# Shaping a minibinder against arylmalonate decarboxylase

The starting design is a 78-residue helical minibinder that rests its first and third helices on a mostly helical patch of arylmalonate decarboxylase from Rhodobacterales. All structures and binding changes here are computed predictions, not measurements.

Target: MKHIGLIVPPAAGEVPPEASWMYPDIHFEARGLGLRTMSEDGYAGVVDRTIDLARDLRRSGAKAISVMGTSLSFFRGRTFEQELIGRLEDATDLPVDTMASAVARGLLELGTRRIAVQTAYRAPVNDMLRTYLGEWGLQVMTLRSLNIEAIDVVADVTAATMILEVHQLHEEAPVCDGILISCGGLRMAETSPRLRRDLRKPVVSSAEAGLWGAVGLLSPDRAEAASKVFTAPPPH

Starting design: MTSEEKRERLDELILEVFDLVFDPSLTTEEKLEGIKKRLEELDRIVAQSKEKDAKKYQRPLDKLIVVYNRVKEAYYAR

The predicted pose of the binder on its target:
Amino acid sequence: MKHIGLIVPPAAGEVPPEASWMYPDIHFEARGLGLRTMSEDGYAGVVDRTIDLARDLRRSGAKAISVMGTSLSFFRGRTFEQELIGRLEDATDLPVDTMASAVARGLLELGTRRIAVQTAYRAPVNDMLRTYLGEWGLQVMTLRSLNIEAIDVVADVTAATMILEVHQLHEEAPVCDGILISCGGLRMAETSPRLRRDLRKPVVSSAEAGLWGAVGLLSPDRAEAASKVFTAPPPH
Amino acid sequence: MTSEEKRERLDELILEVFDLVFDPSLTTEEKLEGIKKRLEELDRIVAQSKEKDAKKYQRPLDKLIVVYNRVKEAYYAR
Repeated sequence: MKHIGLIVPPAAGEVPPEASWMYPDIHFEARGLGLRTMSEDGYAGVVDRTIDLARDLRRSGAKAISVMGTSLSFFRGRTFEQELIGRLEDATDLPVDTMASAVARGLLELGTRRIAVQTAYRAPVNDMLRTYLGEWGLQVMTLRSLNIEAIDVVADVTAATMILEVHQLHEEAPVCDGILISCGGLRMAETSPRLRRDLRKPVVSSAEAGLWGAVGLLSPDRAEAASKVFTAPPPH
Repeated sequence: MTSEEKRERLDELILEVFDLVFDPSLTTEEKLEGIKKRLEELDRIVAQSKEKDAKKYQRPLDKLIVVYNRVKEAYYAR
């Protein structure tokens, strides 16, 4: 009965592994956009393809749709994102979310305002992200990037690399009230719990936020508080 | 060790160092000893690697040396 459709950047159209880790009792089905890069040029002209994939997911039985490409939704800010959501809702008659809006909502629900941001993007996309987060009232204190353009290279980033990079990020802004890991292609299942435990601050990753937001659309009574998902349990 | 095996061991060493740093059951002396052993192993991996691979392994080693020194500074500051 609980069936969520995901639209993901790579052509393979695979459900992110975080889905079964976070929500093992929910059926996720994915479709791939066929994007190869995380640059603005790699995302241009894909709106009609996104609509077609959303229709296909509806025909397959999805009850909610999430667009899981973070940079796809923030290229032109919140207004474009809301227009995209509206078009997808009109085409499918289903509730629709984006990974980027779920990230922002999660950070705001946690009460975070002054965040440190780790991305995988090149500079132009990082600038778009800064502007987008600013539209939500989030101040980016510092930003570090892996500077990767190819989406398939992002999938090869190890937990060890992410631990090193995020600790360096935190050293640059130790007074930040939260940490964002922005890029849905970064695998965070092993990394996020370590960082939350060790830094004792909220850590929001795009993949986790996108899945969290999508589940909230499908079943509001099953919506988890952001603090349960993105913070370490109290030490006792 | 193959290049792949060295890269995998490097990743393991990085994770082990951070696990030691944040392990509440360890004294600072125990943390410093454990981290030092891992840095010595990583240094041997760098020394046994061809020039191209040694350069890419040196960067994480340098970062872990900074981590070690921070733990050491905190110990001597108390």

On binder helix 1, D11, I14, L15, F18 and F22 lie along the target's T158, A160, I163, L164, H167, R194 and D198, while D19 forms salt bridges with R194 and R197. On helix 3, R59 and K63 pair with the target's E165, and R70 with E171. Throughout, residues numbered above 78 belong to the target. Each mutant is built on the running best, initially the starting design, and compared with it.

## 1. L15V/F18H/L64I

In helix 1, L15 packs against A160, I163 and R194, and F18 against I163, L164 and H167. L64 in helix 3 grazes L164. Good or bad for binding: L15V/F18H/L64I?

Result: Bad, with a large predicted loss. No reliable binding arrangement emerges. A shorter valine and a polar histidine may cover the target's hydrophobic patch poorly, though neither is tested alone.

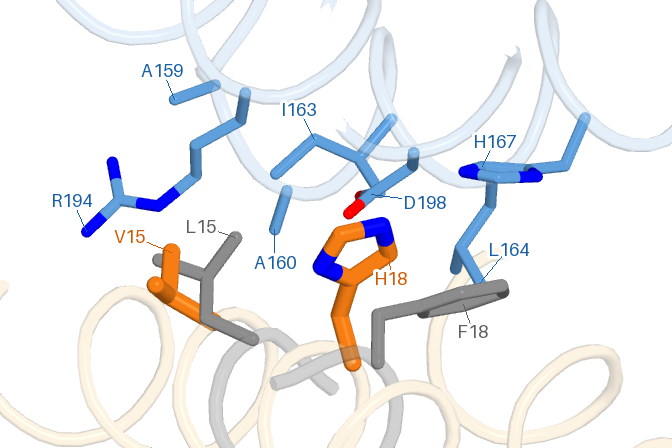
F18H and L15V near A160, I163, L164 and H167, with old side chains gray, new ones orange and target residues blue. In every panel, a dashed line is a polar contact in that particular model; the text counts only contacts that most of the models share.

## 2. D11W/R59K

D11 sits against T158 and A160. R59 bridges to E165 but lies near the target's like-charged R144. Is D11W/R59K a stronger or weaker binder than the running best?

Result: Much weaker, by prediction, and its placement is uncertain. Lysine keeps the positive charge, so suspicion falls more on tryptophan, which may be too bulky beside T158 and A160.

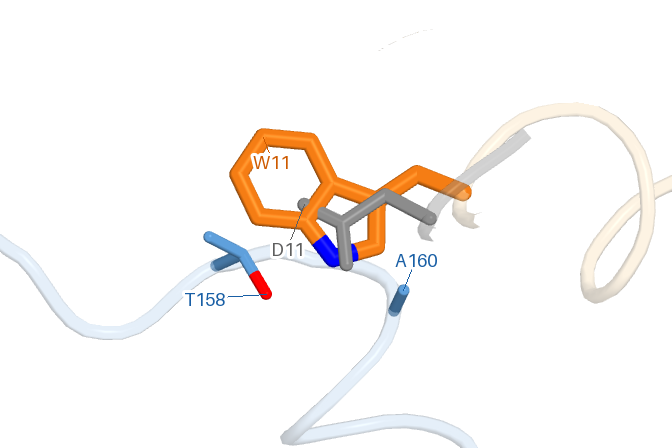
D11W beside target T158 and A160.

## 3. D11Y/I14F/K63E/R70Y

D11 touches T158 and A160, and I14 touches A160 and L164. K63 lies on L164, near R144, and pairs with E165; R70 pairs with E171. Should I prioritize D11Y/I14F/K63E/R70Y when choosing binders to make?

Result: No; predicted binding falls sharply. The binder sits differently: Y11 has no lasting contact, F14 meets A159 and I163, E63 moves to T158, A159 and A160, and Y70 lands on L164. Removing both positive charges plausibly loosens helix 3 from the target's glutamates.

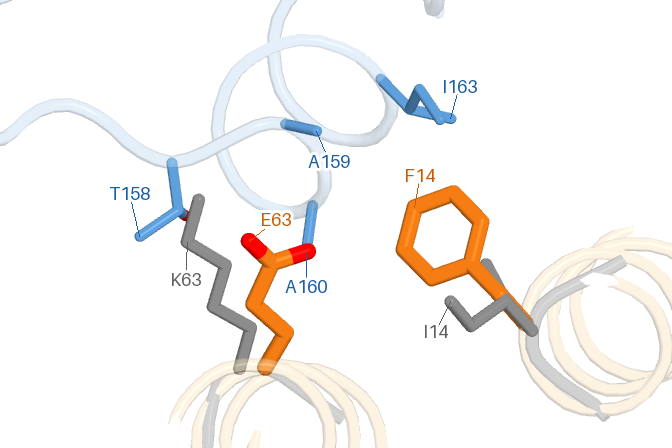
K63E and I14F with target T158, A159, A160 and I163.

## 4. F18H/R70H

F18 covers I163, L164 and H167, while R70 forms a salt bridge with E171. Good or bad for binding: F18H/R70H?

Result: Bad; predicted binding is far weaker, with no dependable fit. Histidine is more polar than phenylalanine, and shorter than arginine and usually uncharged, so both the packing and the salt bridge could suffer.

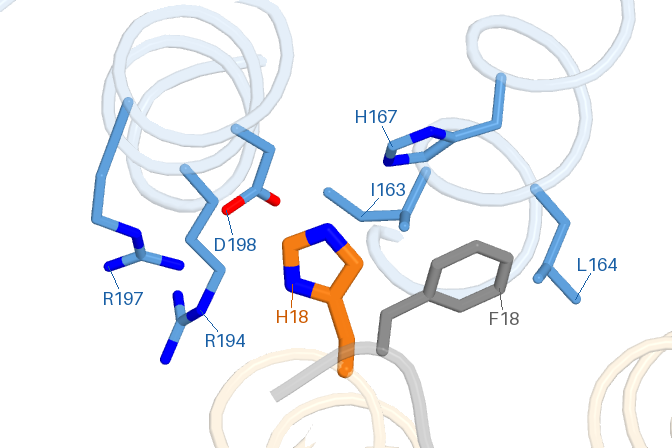
F18H near target I163, L164 and H167.

## 5. F22N/P60D/L64N/R70M

F22 rests on H167 and D198, P60 and L64 brush L164, and R70 pairs with E171. Is F22N/P60D/L64N/R70M a stronger or weaker binder than the running best?

Result: Much weaker in the prediction, which cannot place it reliably. Polar groups around L164 and an uncharged methionine facing E171 both look mismatched, but their effects cannot be separated.

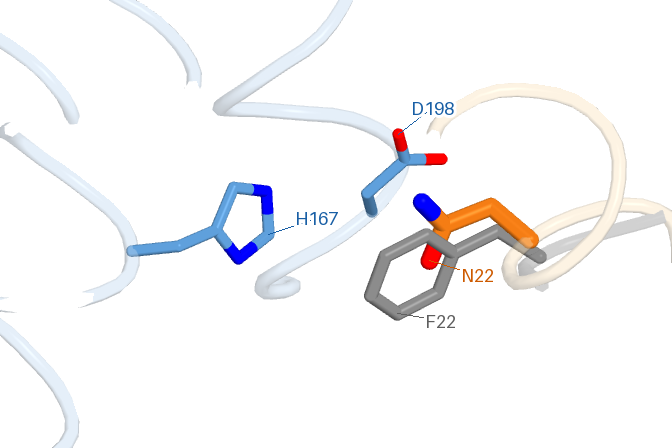
F22N beside target H167 and D198.

## 6. R59H/K63L

R59 and K63 in helix 3 both bridge to E165 and both lie close to the positive R144. K63 also leans on L164. Should I prioritize R59H/K63L?

Result: Yes; predicted binding rises, and this mutant becomes the running best. H59 hydrogen-bonds to E165, and L63 packs against L164 and Q168. Elsewhere, D11 gains a hydrogen bond to T158 and P60 settles on L164, while L15 stops packing on R194 and D19 loses its bridge to R197. The pair probably relieves repulsion from R144 while giving L164 a hydrophobic partner.

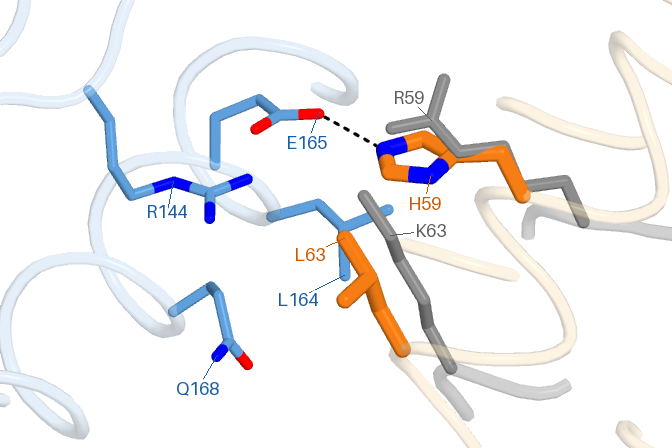
K63L and R59H among target R144, L164, E165 and Q168.

## 7. L15R/L63A/R70K

L15 now packs against A160 and has a backbone hydrogen bond with R194. L63 covers L164 and Q168, and R70 pairs with E171. Good or bad for binding: L15R/L63A/R70K?

Result: Bad, by a wide predicted margin. K70 preserves the salt bridge, but R15 only skims A160, I163 and R194, A63 keeps L164 without Q168, and H59 loses its bond to E165. Thinner packing and a positive charge near R194 are the likelier causes.

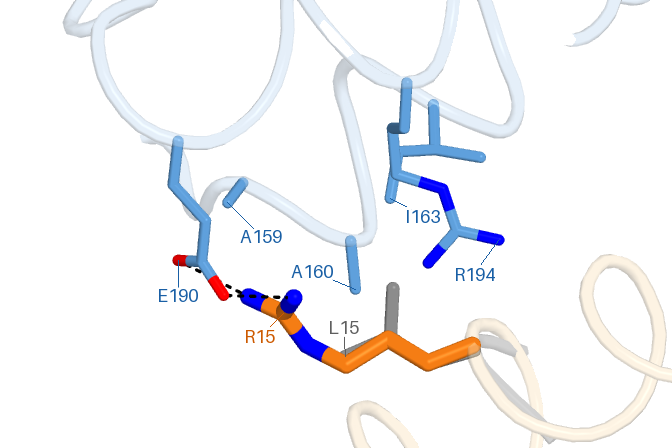
L15R near target A160, I163 and R194.

## 8. S3P/V46I/V66A

S3 in helix 1 and V46 in helix 2 make no lasting target contact, and V66 in helix 3 just reaches Q168. Is S3P/V46I/V66A a stronger or weaker binder than the running best?

Result: Stronger, as predicted binding goes, so all three substitutions carry forward. None of the new residues holds a target contact, and P60 no longer packs against L164. The contacts do not explain the gain; an effect on the binder's own fold is possible.

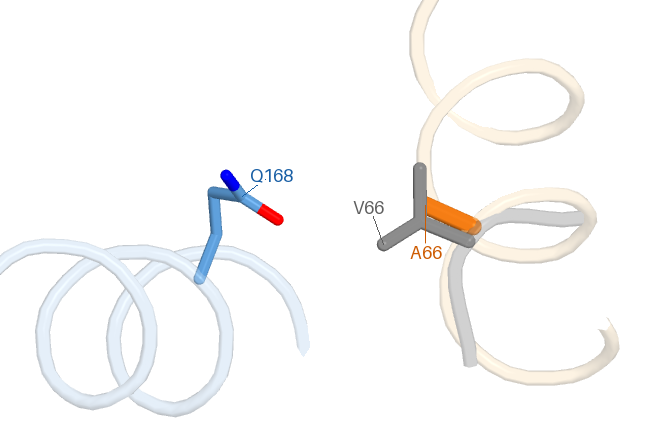
V66A beside target Q168.

## 9. F18Y/D19N/L64E/R70W

F18 lies on I163, L164 and H167, and L64 now packs against L164. D19 and R70 bridge to R194 and E171, respectively. Should I prioritize F18Y/D19N/L64E/R70W?

Result: No; predicted binding drops steeply, and no trustworthy complex emerges. Neither asparagine nor tryptophan can form a salt bridge, and glutamate brings charge to a hydrophobic contact. Any of these could contribute.

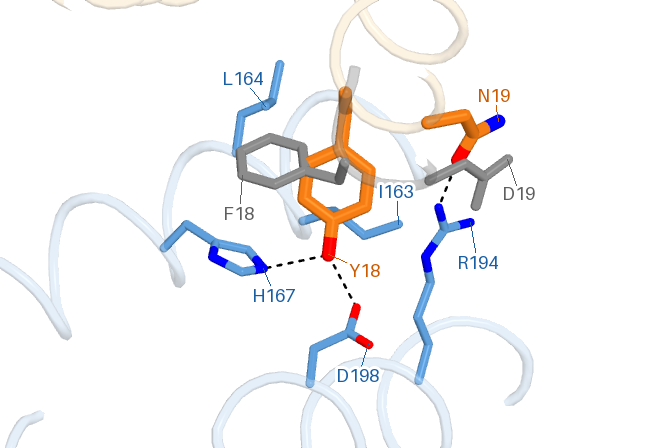
F18Y and D19N near target I163, L164, H167 and R194.

## 10. R7I/F18L/L63Y

R7 in helix 1 hydrogen-bonds to T161 in the running best. F18 covers I163, L164 and H167, and L63 touches L164 and Q168. Good or bad for binding: R7I/F18L/L63Y?

Result: Bad; the predicted loss is large and the placement unclear. Isoleucine cannot make the side-chain bond to T161, and tyrosine may crowd position 63. This mutant cannot show what F18L does by itself.

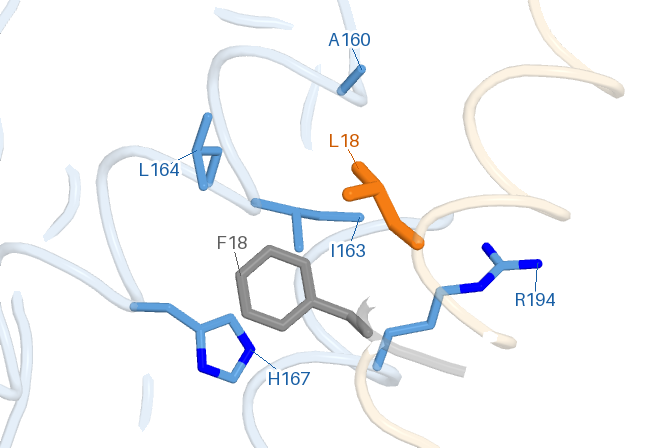
F18L near target I163, L164 and H167.

## 11. L15I/F18L/D19K/L64V

L15 contacts A160 and R194, F18 spans I163, L164 and H167, D19 pairs with R194, and L64 meets L164. Is L15I/F18L/D19K/L64V a stronger or weaker binder than the running best?

Result: It is predicted to be far weaker, with no clear way of docking. Lysine likely turns the attraction to R194 into repulsion. Isoleucine and valine also tend to suit helices less well than leucine.

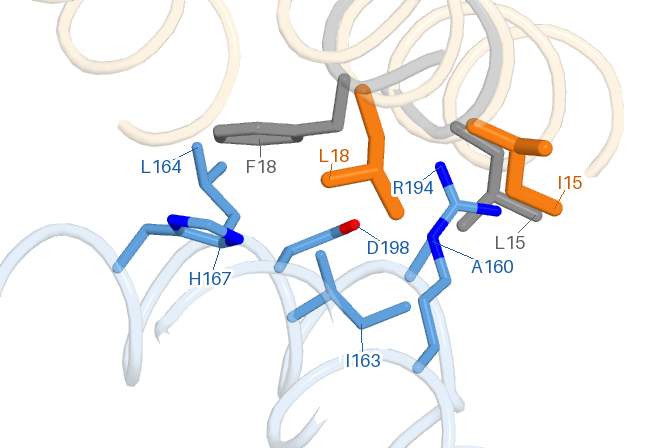
F18L and L15I near target A160, I163, L164 and R194.

## 12. F22K/L63F/R70Y

F22 packs against H167 and D198, L63 against L164 and Q168, and R70 bridges to E171. Should I prioritize F22K/L63F/R70Y?

Result: No; expected binding falls a long way, and the fit is unresolved. Tyrosine gives up the charge that pairs with E171. As in mutant 10, an aromatic ring at 63 may be too large, though other substitutions accompany it both times.

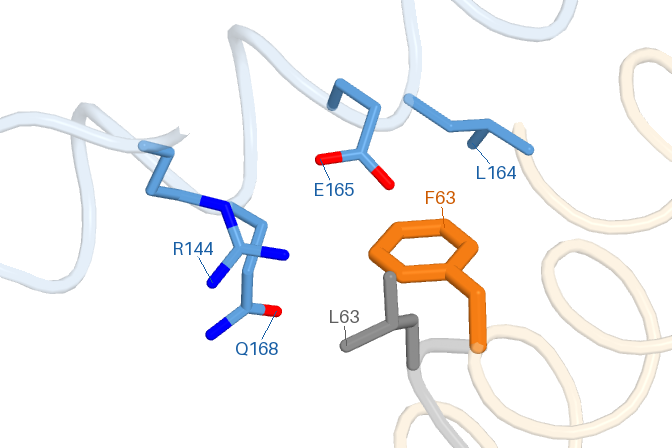
L63F among target R144, L164, E165 and Q168.

## 13. F18L/F22L/P60I/E73A

F18 touches I163, L164 and H167, and F22 touches H167 and D198. In helix 3, P60 grazes L164 and E73 has no lasting target contact. Good or bad for binding: F18L/F22L/P60I/E73A?

Result: Good; predicted binding improves, making this the running best. L18 keeps L164 and H167, L22 keeps D198, I60 brushes T161 and L164, and A73 stays clear. L15 loses its backbone bond to R194. The contacts alone do not explain the gain, though replacing proline may steady helix 3. Leucine is tolerated at 18 here, suggesting that mutants 10 and 11 suffer from their other substitutions.

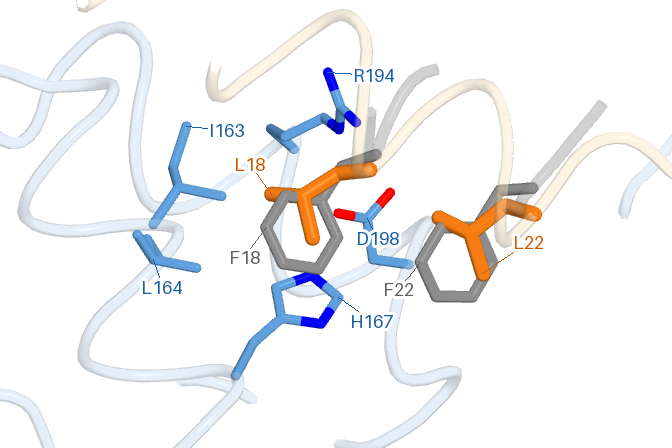
F18L and F22L near target L164, H167 and D198.

## 14. I14L/L18A/L63R

I14, L18 and L63 surround the target's L164, also touching A160, H167 and Q168, respectively. Is I14L/L18A/L63R a stronger or weaker binder than the running best?

Result: Much weaker, according to the prediction. The binder slides: L14 moves to T158, A18 retains only L164, and R63 skims V153, V157 and T161. V21 and V67 reach L164 and L22 reaches H167, but D11 lets go of T158 and A160. A smaller residue at 18 and a charged one at 63 probably disturb the hydrophobic cluster.

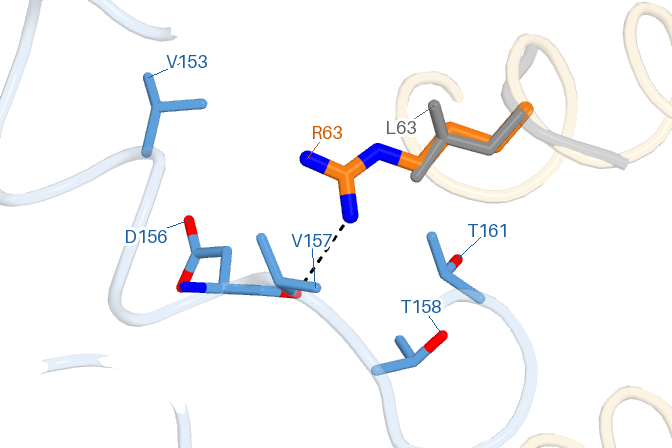
L63R with target V153, V157 and T161.

## 15. L15A/H59N/I60R/L63A

L15 packs against A160, H59 hydrogen-bonds to E165, I60 brushes T161 and L164, and L63 covers L164 and Q168. Should I prioritize L15A/H59N/I60R/L63A?

Result: No; modelled binding falls greatly. The binder shifts, leaving N59 and R60 without steady partners, A15 grazing R194 and A63 on T158. L18 picks up A160 and I163, and V21 picks up L164, while D11 loses T158 and A160. The alanines may be too small to hold the helices in place.

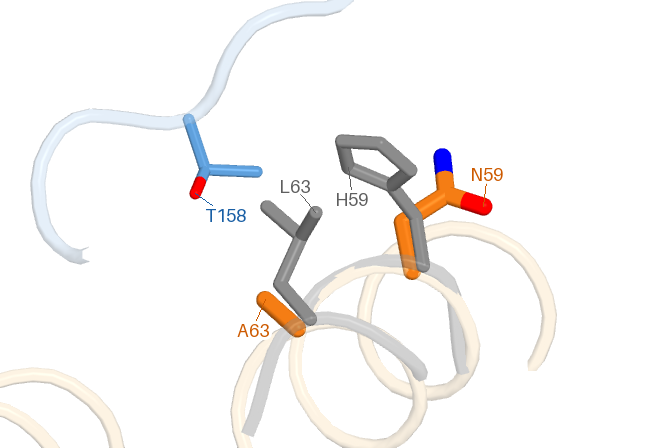
L63A and H59N with target T158.

## 16. D11V/I14M/L64M

D11 hydrogen-bonds to T158 and packs against it and A160. I14 touches A160 and L164, and L64 touches L164. Good or bad for binding: D11V/I14M/L64M?

Result: Bad; predicted binding is far weaker, with no credible docking. Valine cannot keep the side-chain bond to T158, and flexible methionines may fit L164 less snugly.

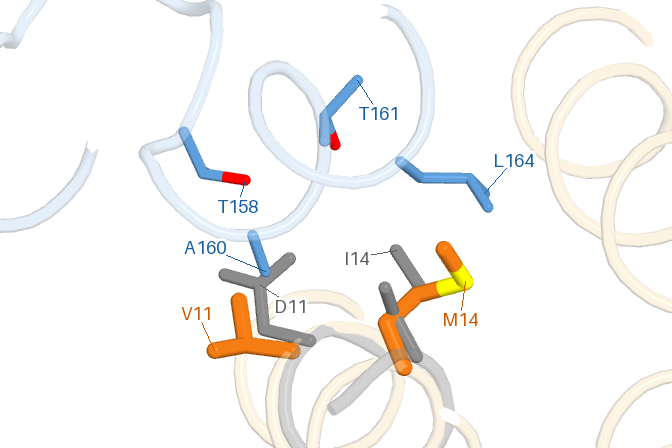
I14M and D11V near target T158, A160 and L164.

## What this target wants from a binder

The overall best is mutant 13, which combines R59H/K63L, S3P/V46I/V66A and F18L/F22L/P60I/E73A. Its interface is confidently modelled, and its predicted binding is far stronger than the starting design's.

Final design: MTPEEKRERLDELILEVLDLVLDPSLTTEEKLEGIKKRLEELDRIIAQSKEKDAKKYQHILDLLIAVYNRVKAAYYAR

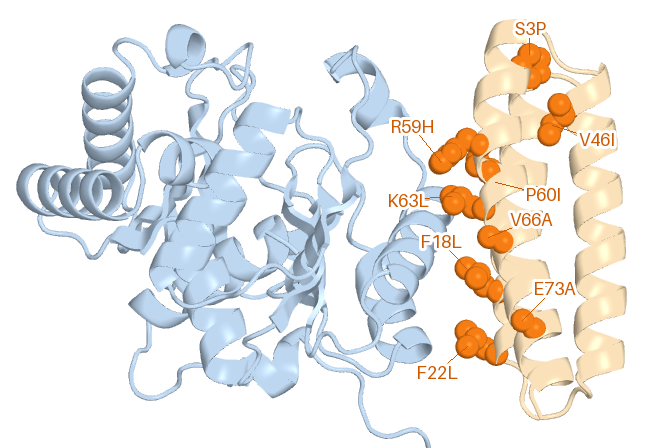
The whole final complex, with the target pale blue, the binder pale orange and side chains that differ from the start as orange spheres.

The predictions favor medium-sized aliphatic side chains around the target's L164, supplied by binder I14, L18, L63 and L64. L15 extends this surface to A160, and L22 rests on D198.

Around that center, they favor matched polar partners: binder R7 hydrogen-bonding to T158 and T161, D11 to T158, and H59 to E165. An acid at 19 pairs with R194, and arginine at 70 pairs with E171 while hydrogen-bonding to Q168.

They disfavor aromatic bulk at 11 or 63, alanine or charge in the hydrophobic center, positive charge near R144 or R194, and loss of the salt bridges at 19 and 70. Every mutant changes several residues, so these preferences are inferences from combinations.